# Side-chain replacements in a nanobody against a bacterial ABM domain-containing protein

Target, an ABM domain-containing protein: MPITRFIYITIDPADVDKAVDIWKKECGPLMIQQKGCISERLLRSRDAHEFISCSEWDSEADIEMYAHSDAHAEIVRHTRRLKGAKAEVKLYEAVT

Starting nanobody, numbered sequentially rather than by an antibody scheme: EVQLVESGGGLVQAGGSLRLSCVASGIDISNHRLAWYRQPPGNERDWVATIKGSSTYYADSVKGRFTVSRDNAKNTLYLQMNSLEPEDTATYYCWDDNRWIWGQGTLVTVSS

Predicted complex (target, then binder):
């Protein structure tokens, strides 16, 4: 079952450019190389200091394999560079 | 206020055991992906163990020696560490992967 994974990320306004840079250079490239990752896109809110990481996956099992991989651990380490970042992870299945 | 608070760290001799606790407040962690990370002195924060639902996962360096578990009624994550080695010396952090929350850390020192 294909899964869309959203991470709703709220960050300190001072860290907006740093967050984009980290995602563009480090996090996105690692994620799209993972088995079952079809796409990854970081969306920046036009109105608030928040982002959405939107990724498409072949299955929830692939997300689980990614979540305990070295790649995921590296991405988690980068969150320390975004002090005060808050997130909410939600999984969706497409119905259309 | 949402917090993760670790406890149970300390000084222990090689071969010894410790049990770490991570108590969550302001958030229900029962359905979350939770992990332990550790940061050895002068190094990056490394993944140790993860629990989601009834599934558990371990880094190769700790497999067979460490056990991650949770008590949903107490909103608490645990790490049982057995057969401790000097290279296990680190500050141990709990991590909520659903909300990107770190605990403050608890120091574990394993003497030879």

All structures here are predictions, and every judgment of binding is computed from them rather than measured.

## p.Tyr57Ser

The binder's Tyr57, in CDR2, rests against His68 in a target helix. With serine in its place, the variant ranks about the same, and the starting design remains the parent sequence. Ser57 makes no lasting target contact, so the ring appears dispensable in this pose.

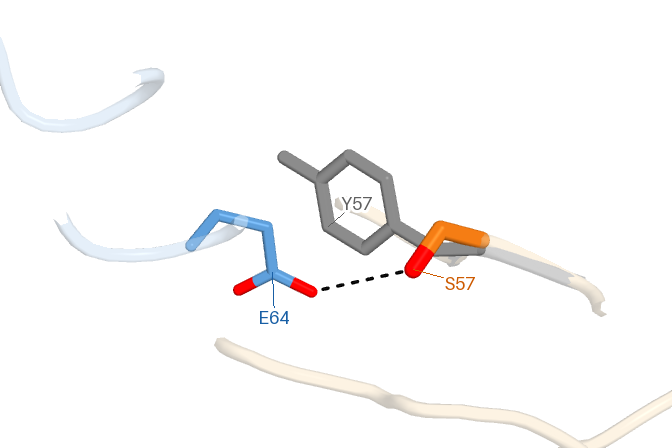
p.Tyr57Ser near target Glu64, with the old binder overlaid on the new pose, the old side chain gray, the new one orange and target residues blue. In every panel, a dashed line is a polar contact in that particular model; the text goes by what most predictions agree on, which may be fewer bonds.

## p.Asp97Ser

Asp97, in the binder's CDR3, hydrogen-bonds to the target's helical His72. The serine variant is strongly disfavored by the calculation and is dropped. No reliable binding arrangement emerges. Serine can also form hydrogen bonds, but it may lack the reach or negative charge needed here.

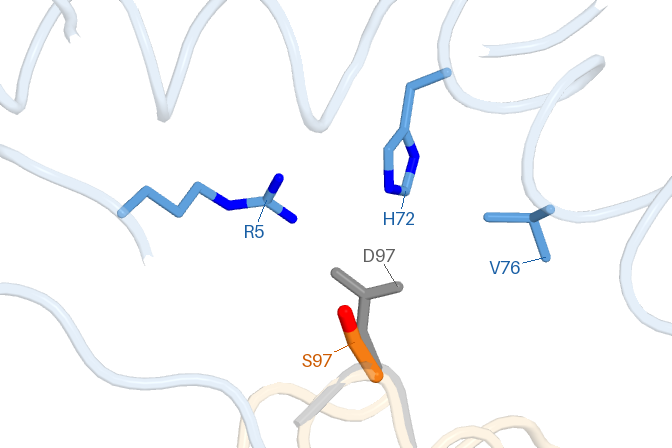
p.Asp97Ser with target Arg5, His72 and Val76.

## p.Asn98Asp, p.Arg99His and p.Trp100Arg

In CDR3, Asn98 and Arg99 pair backbone to backbone with target strand residues Val89 and Ala87, and Arg99 also leans on Glu88. Trp100 nestles among the target's Ile7, Ile9, Trp23, Thr79 and Ala87. Predicted affinity falls sharply, and the parent sequence stays. The binder's placement becomes uncertain. Putting charged arginine into a largely nonpolar pocket is a plausible cause, though the replacements cannot be separated.

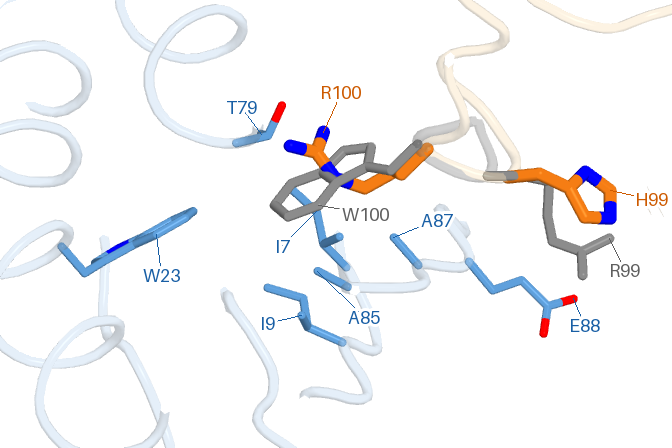
p.Trp100Arg and p.Arg99His overlaid on the earlier design's pose, with target Ile7, Ile9, Trp23, Thr79, Ala87 and Glu88.

## p.Trp100Tyr

Here only the binder's Trp100 changes, exchanging its indole for a phenol in the pocket between the target's strands and helices. The variant ranks far worse and is set aside. The model cannot dock it convincingly, which suggests that an aromatic ring is not enough and that tryptophan's size and shape matter.

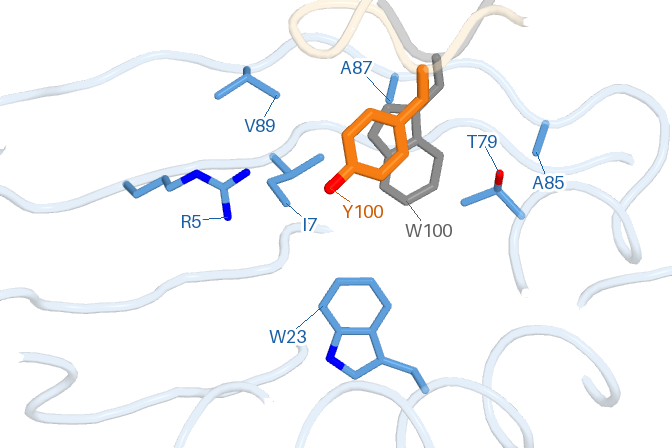
p.Trp100Tyr with target Arg5, Ile7, Trp23, Thr79, Ala85, Ala87 and Val89.

## p.Tyr57Gln and p.Trp100Leu

Glutamine replaces the binder ring beside target His68, and leucine replaces the tryptophan beside target Ile7 and Ile9. This variant is expected to be a much weaker binder and is not kept. Its pose is unresolved. Since position 57 tolerated serine, suspicion falls on Leu100, which is hydrophobic but probably too small.

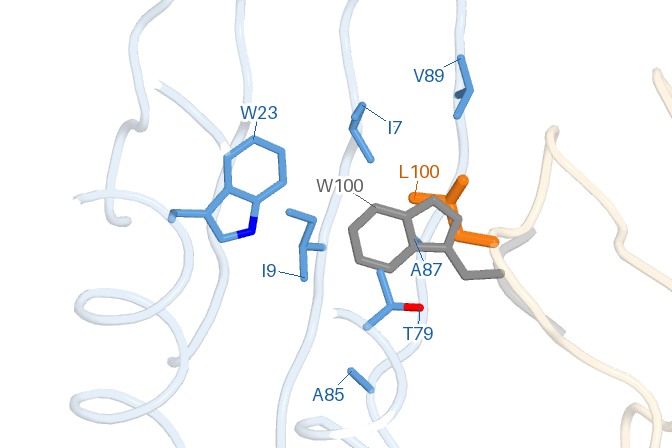
p.Trp100Leu with target Ile7, Ile9, Trp23, Thr79, Ala85, Ala87 and Val89.

## p.Lys52His

The binder's Lys52, in CDR2, forms salt bridges with Glu60 and Glu64 on a target helix. With histidine, the modelled interface improves, and this variant becomes the parent sequence.

His52 hydrogen-bonds to both glutamates and lies against Glu64. The pose shifts: binder Tyr57 now touches Glu64, Trp100 reaches Val76, and Asn98 adds a hydrogen bond to the Val89 backbone. In the framework, Tyr37 leaves Val76, while Arg45 loses its backbone bond to Arg77 but moves its charge away from the target's Arg80. The compact ring may seat CDR2 more snugly than flexible lysine, although the gain could come from the wider rearrangement.

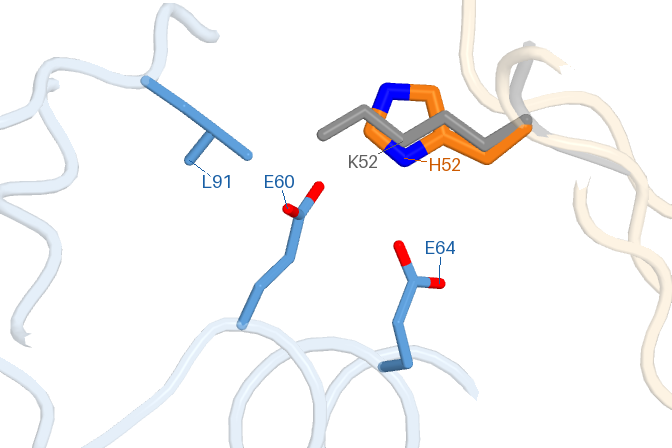
p.Lys52His with target Glu60, Glu64 and Leu91, the old binder overlaid on the new pose.

## p.Arg33Ser and p.Gly53Arg

The binder's Arg33, in CDR1, forms a salt bridge with target Glu64 and touches Ala67, while Gly53 in CDR2 has no consistent partner. Predicted affinity rises, and both replacements enter the parent sequence.

Ser33 has no stable contact, but Arg53 forms a salt bridge with Glu60. The pose moves again, bringing Tyr37 against Ala73 and Val76 and restoring the Arg45 backbone bond to Arg77. His52 loses its bond to Glu64, Asn98 its added bond to Val89, and Trp100 its contact with Trp23. Positive charge may be better placed at 53 than at 33, but neither replacement is tested alone.

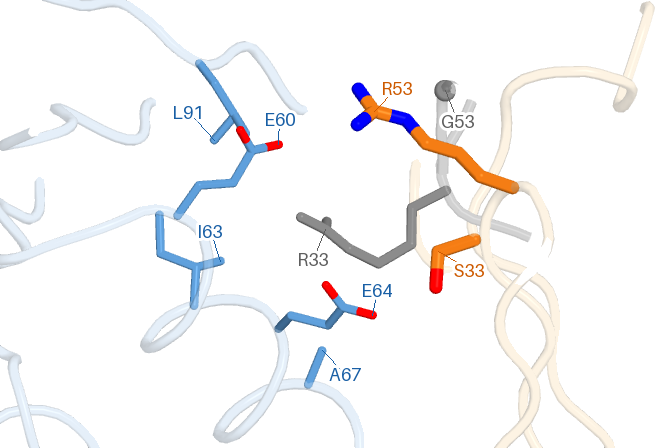
p.Arg33Ser and p.Gly53Arg with target Glu60, Ile63, Glu64, Ala67 and Leu91.

## p.Ser54Gly and p.Arg99Lys

Ser54 in the binder's CDR2 does not engage the target, whereas Arg99 hydrogen-bonds to the backbone of target Ala87. The ranking is essentially unchanged, so neither replacement is adopted. Gly54 also stays clear of the target. Lys99 keeps the backbone pairing and forms a salt bridge with Glu88, and Trp100 regains Trp23. Lysine seems an adequate substitute, though these contacts bring no net gain.

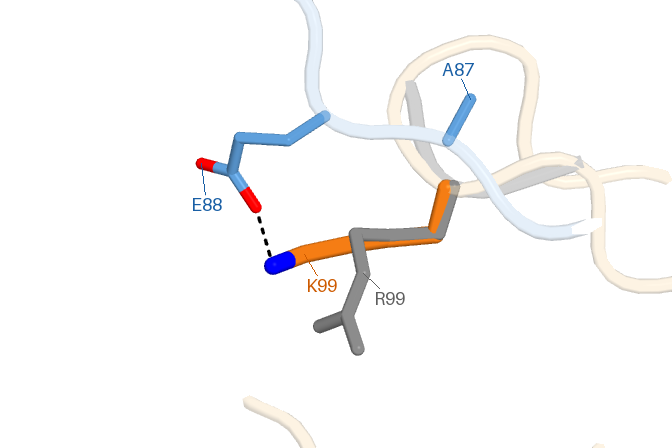
p.Arg99Lys with target Ala87 and Glu88.

## p.Tyr57Phe, p.Asn98Asp and p.Arg99Tyr

In the parent sequence, Tyr57 now hydrogen-bonds to target Glu64 and lies against Glu64 and His68, while Asn98 and Arg99 pair with the target strand. The modelled interface deteriorates severely, and the variant is discarded.

Phe57 keeps the packing but lacks the hydroxyl for the hydrogen bond. Tyr99 still pairs with Ala87, but Asp98 only grazes Ala87, Glu88 and Val89. A new salt bridge from binder Asp97 to target Arg5 does not compensate. Adding negative charge and removing positive charge near Glu88 may loosen the strand pairing, though any of the replacements could contribute.

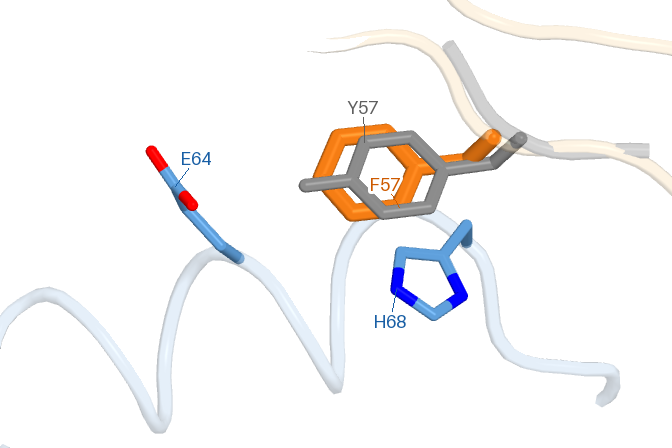
p.Tyr57Phe with target Glu64 and His68.

## p.Arg53Glu and p.Trp100Val

The binder's Arg53 pairs with target Glu60, and Trp100 now contacts Ile7, Ile9, Thr79, Ala85 and Ala87. The calculation heavily disfavors these replacements, leaving the parent sequence in place. No dependable complex is predicted. Glu53 would face a like charge and Val100 would leave much of the pocket empty, so either could be responsible.

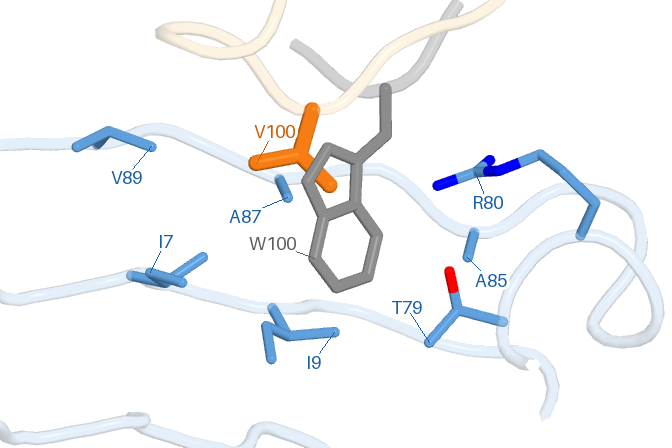
p.Trp100Val with target Ile7, Ile9, Thr79, Arg80, Ala85, Ala87 and Val89.

## p.Asp97Leu and p.Arg99Glu

These CDR3 replacements affect the binder's hydrogen bonds to target His72 and Ala87. The variant ranks far below the parent sequence and goes no further. Its orientation on the target is unclear. Leucine's side chain cannot hydrogen-bond to His72, and Glu99 may repel Glu88, but their separate effects are unknown.

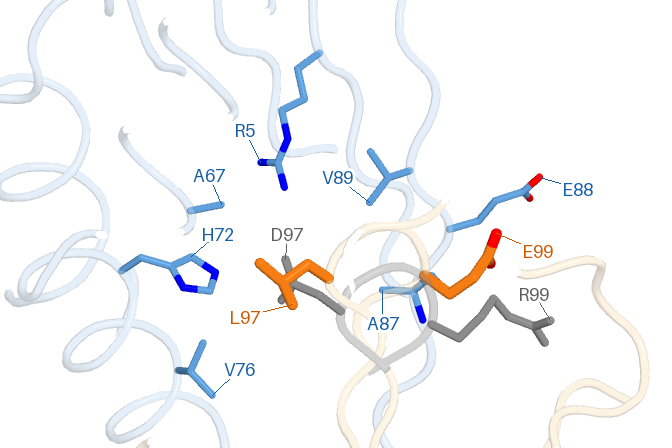
p.Asp97Leu and p.Arg99Glu with target Arg5, His72, Val76, Ala87, Glu88 and Val89.

## p.Trp100Gln

Glutamine alone replaces the binder tryptophan lodged against target Ile7, Ile9 and their neighbors. Predicted affinity drops steeply, and Trp100 is retained. The model finds no trustworthy fit. As with tyrosine, the likely problem is the loss of the indole's broad nonpolar surface.

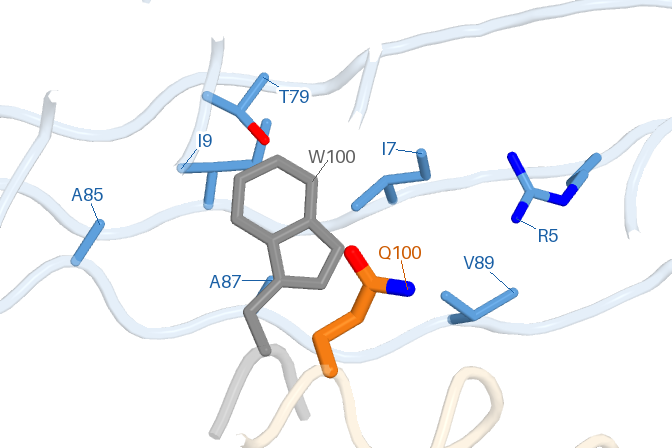
p.Trp100Gln with target Arg5, Ile7, Ile9, Thr79, Ala85, Ala87 and Val89.

## p.Arg53Trp and p.Tyr57Phe

The binder's Arg53 and Tyr57 make polar contacts with target Glu60 and Glu64, respectively. A much weaker binder is expected from this pair of replacements, which is not carried forward.

Trp53 finds no regular partner, and Phe57 touches Glu64 and His68 without a hydrogen bond. Binder Ser55 bonds to Glu64 and Asp97 pairs with Arg5, apparently to little benefit. The acidic helix seems to need polar partners. Both Phe57 variants fare poorly, so the hydroxyl may matter in this pose although Tyr57 was dispensable at the start; neither variant isolates it.

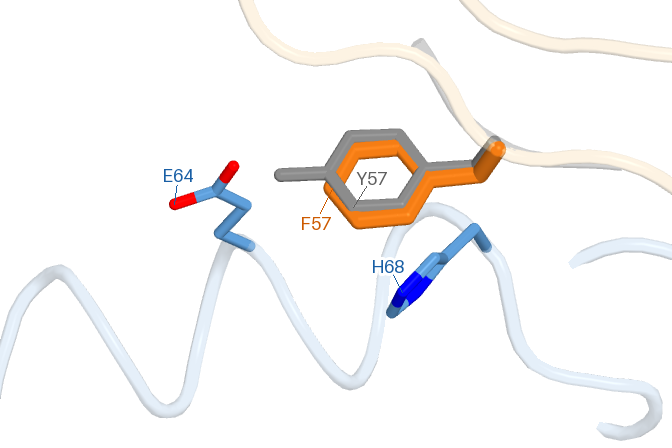
p.Tyr57Phe with target Glu64 and His68.

## p.Arg99Met

The binder's Arg99 pairs backbone to backbone with target Ala87 and makes a further hydrogen bond to that residue's backbone. With methionine the variant ranks worse, and the parent sequence stands. Met99 preserves the pairing but loses the further bond. Given that lysine was tolerated, a positive, hydrogen-bonding tip near Glu88 probably helps.

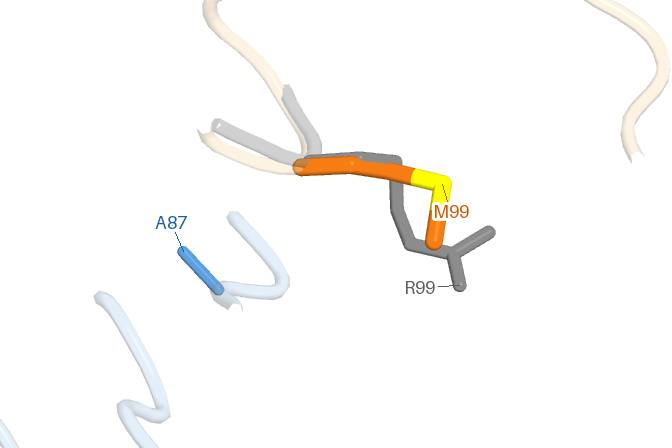
p.Arg99Met with target Ala87.

## p.Asp28Thr, p.Ser33Tyr and p.Arg99Lys

Neither Asp28 nor Ser33 in the binder's CDR1 holds a target contact, while Arg99 bonds to target Ala87. The calculation favors this variant, which becomes the parent sequence.

Thr28 remains out of contact. Tyr33 hydrogen-bonds to Glu64 and lies against Glu64 and Ala67, and His52 recovers its bond to Glu64. Lys99 keeps the Ala87 pairing and rests along Glu88, forming a salt bridge. Because an earlier Lys99 variant made little difference, Tyr33 is the likeliest contributor, though this remains an inference.

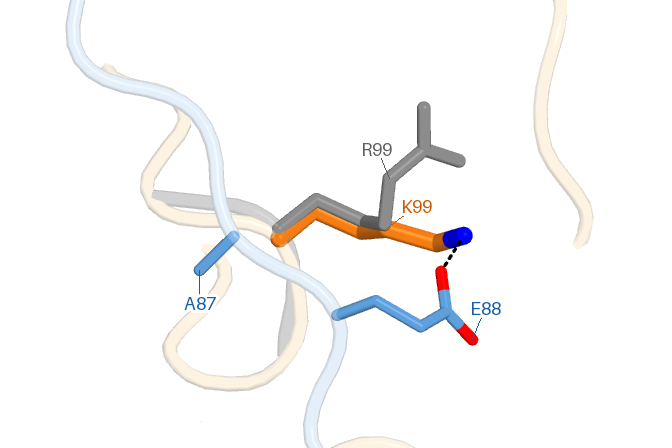
p.Arg99Lys with target Ala87 and Glu88.

## p.Arg53Asn, p.Asp97Phe and p.Asn98Phe

The original binder residues here contact target Glu60, His72 and Val89, respectively. The modelled interface deteriorates drastically, and the replacements are rejected. No well-defined complex results. Asn53 cannot form a salt bridge, Phe97 cannot reproduce the bond to His72, and Phe98 may crowd the strand, so no single cause can be assigned.

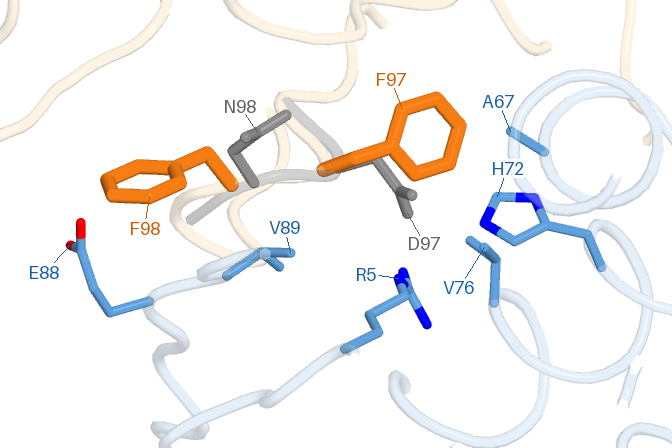
p.Asp97Phe and p.Asn98Phe overlaid on the earlier design's pose, with target Arg5, Ala67, His72, Val76, Glu88 and Val89.

## The final design and what the target wants

The best design carries p.Asp28Thr, p.Arg33Tyr, p.Lys52His, p.Gly53Arg and p.Arg99Lys. It ranks far better than the start, and its interface is predicted with confidence.

Final nanobody: EVQLVESGGGLVQAGGSLRLSCVASGITISNHYLAWYRQPPGNERDWVATIHRSSTYYADSVKGRFTVSRDNAKNTLYLQMNSLEPEDTATYYCWDDNKWIWGQGTLVTVSS

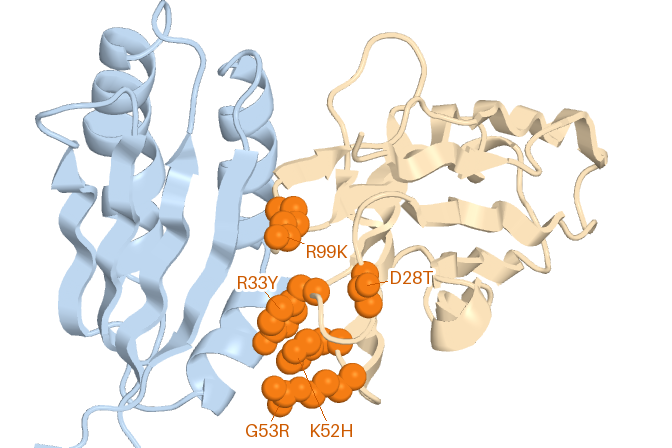
The whole final complex, with the target pale blue, the binder pale orange and side chains that differ from the start as orange spheres.

In CDR3, the predictions favor Trp100 in the target pocket around Ile7, Ile9, Thr79 and Ala87, and Asp97 facing His72. Every variant altering either loses a credible pose, including single replacements. Between them, Asn98 and a basic residue at 99 suit backbone pairing with Val89 and Ala87, next to acidic Glu88.

On the acidic helix, the predictions favor hydrogen-bonding rings around Glu64, supplied by Tyr33, His52 and Tyr57, and a positive charge opposite Glu60, supplied by Arg53. Of these, only His52 shows a gain in isolation. The binder's Tyr37, Arg45, Trp47, Trp95 and Trp102 cover target His68, Val76, Arg77 and Arg80, but their replacement is untested.

The calculations argue against smaller or more polar side chains at 100, replacing Asp97, and removing the positive charge at 99. More tentatively, since the evidence comes from combined replacements, they also disfavor acidic residues at 53, 98 or 99 and nonpolar side chains in place of the polar partners of Glu60 and Glu64.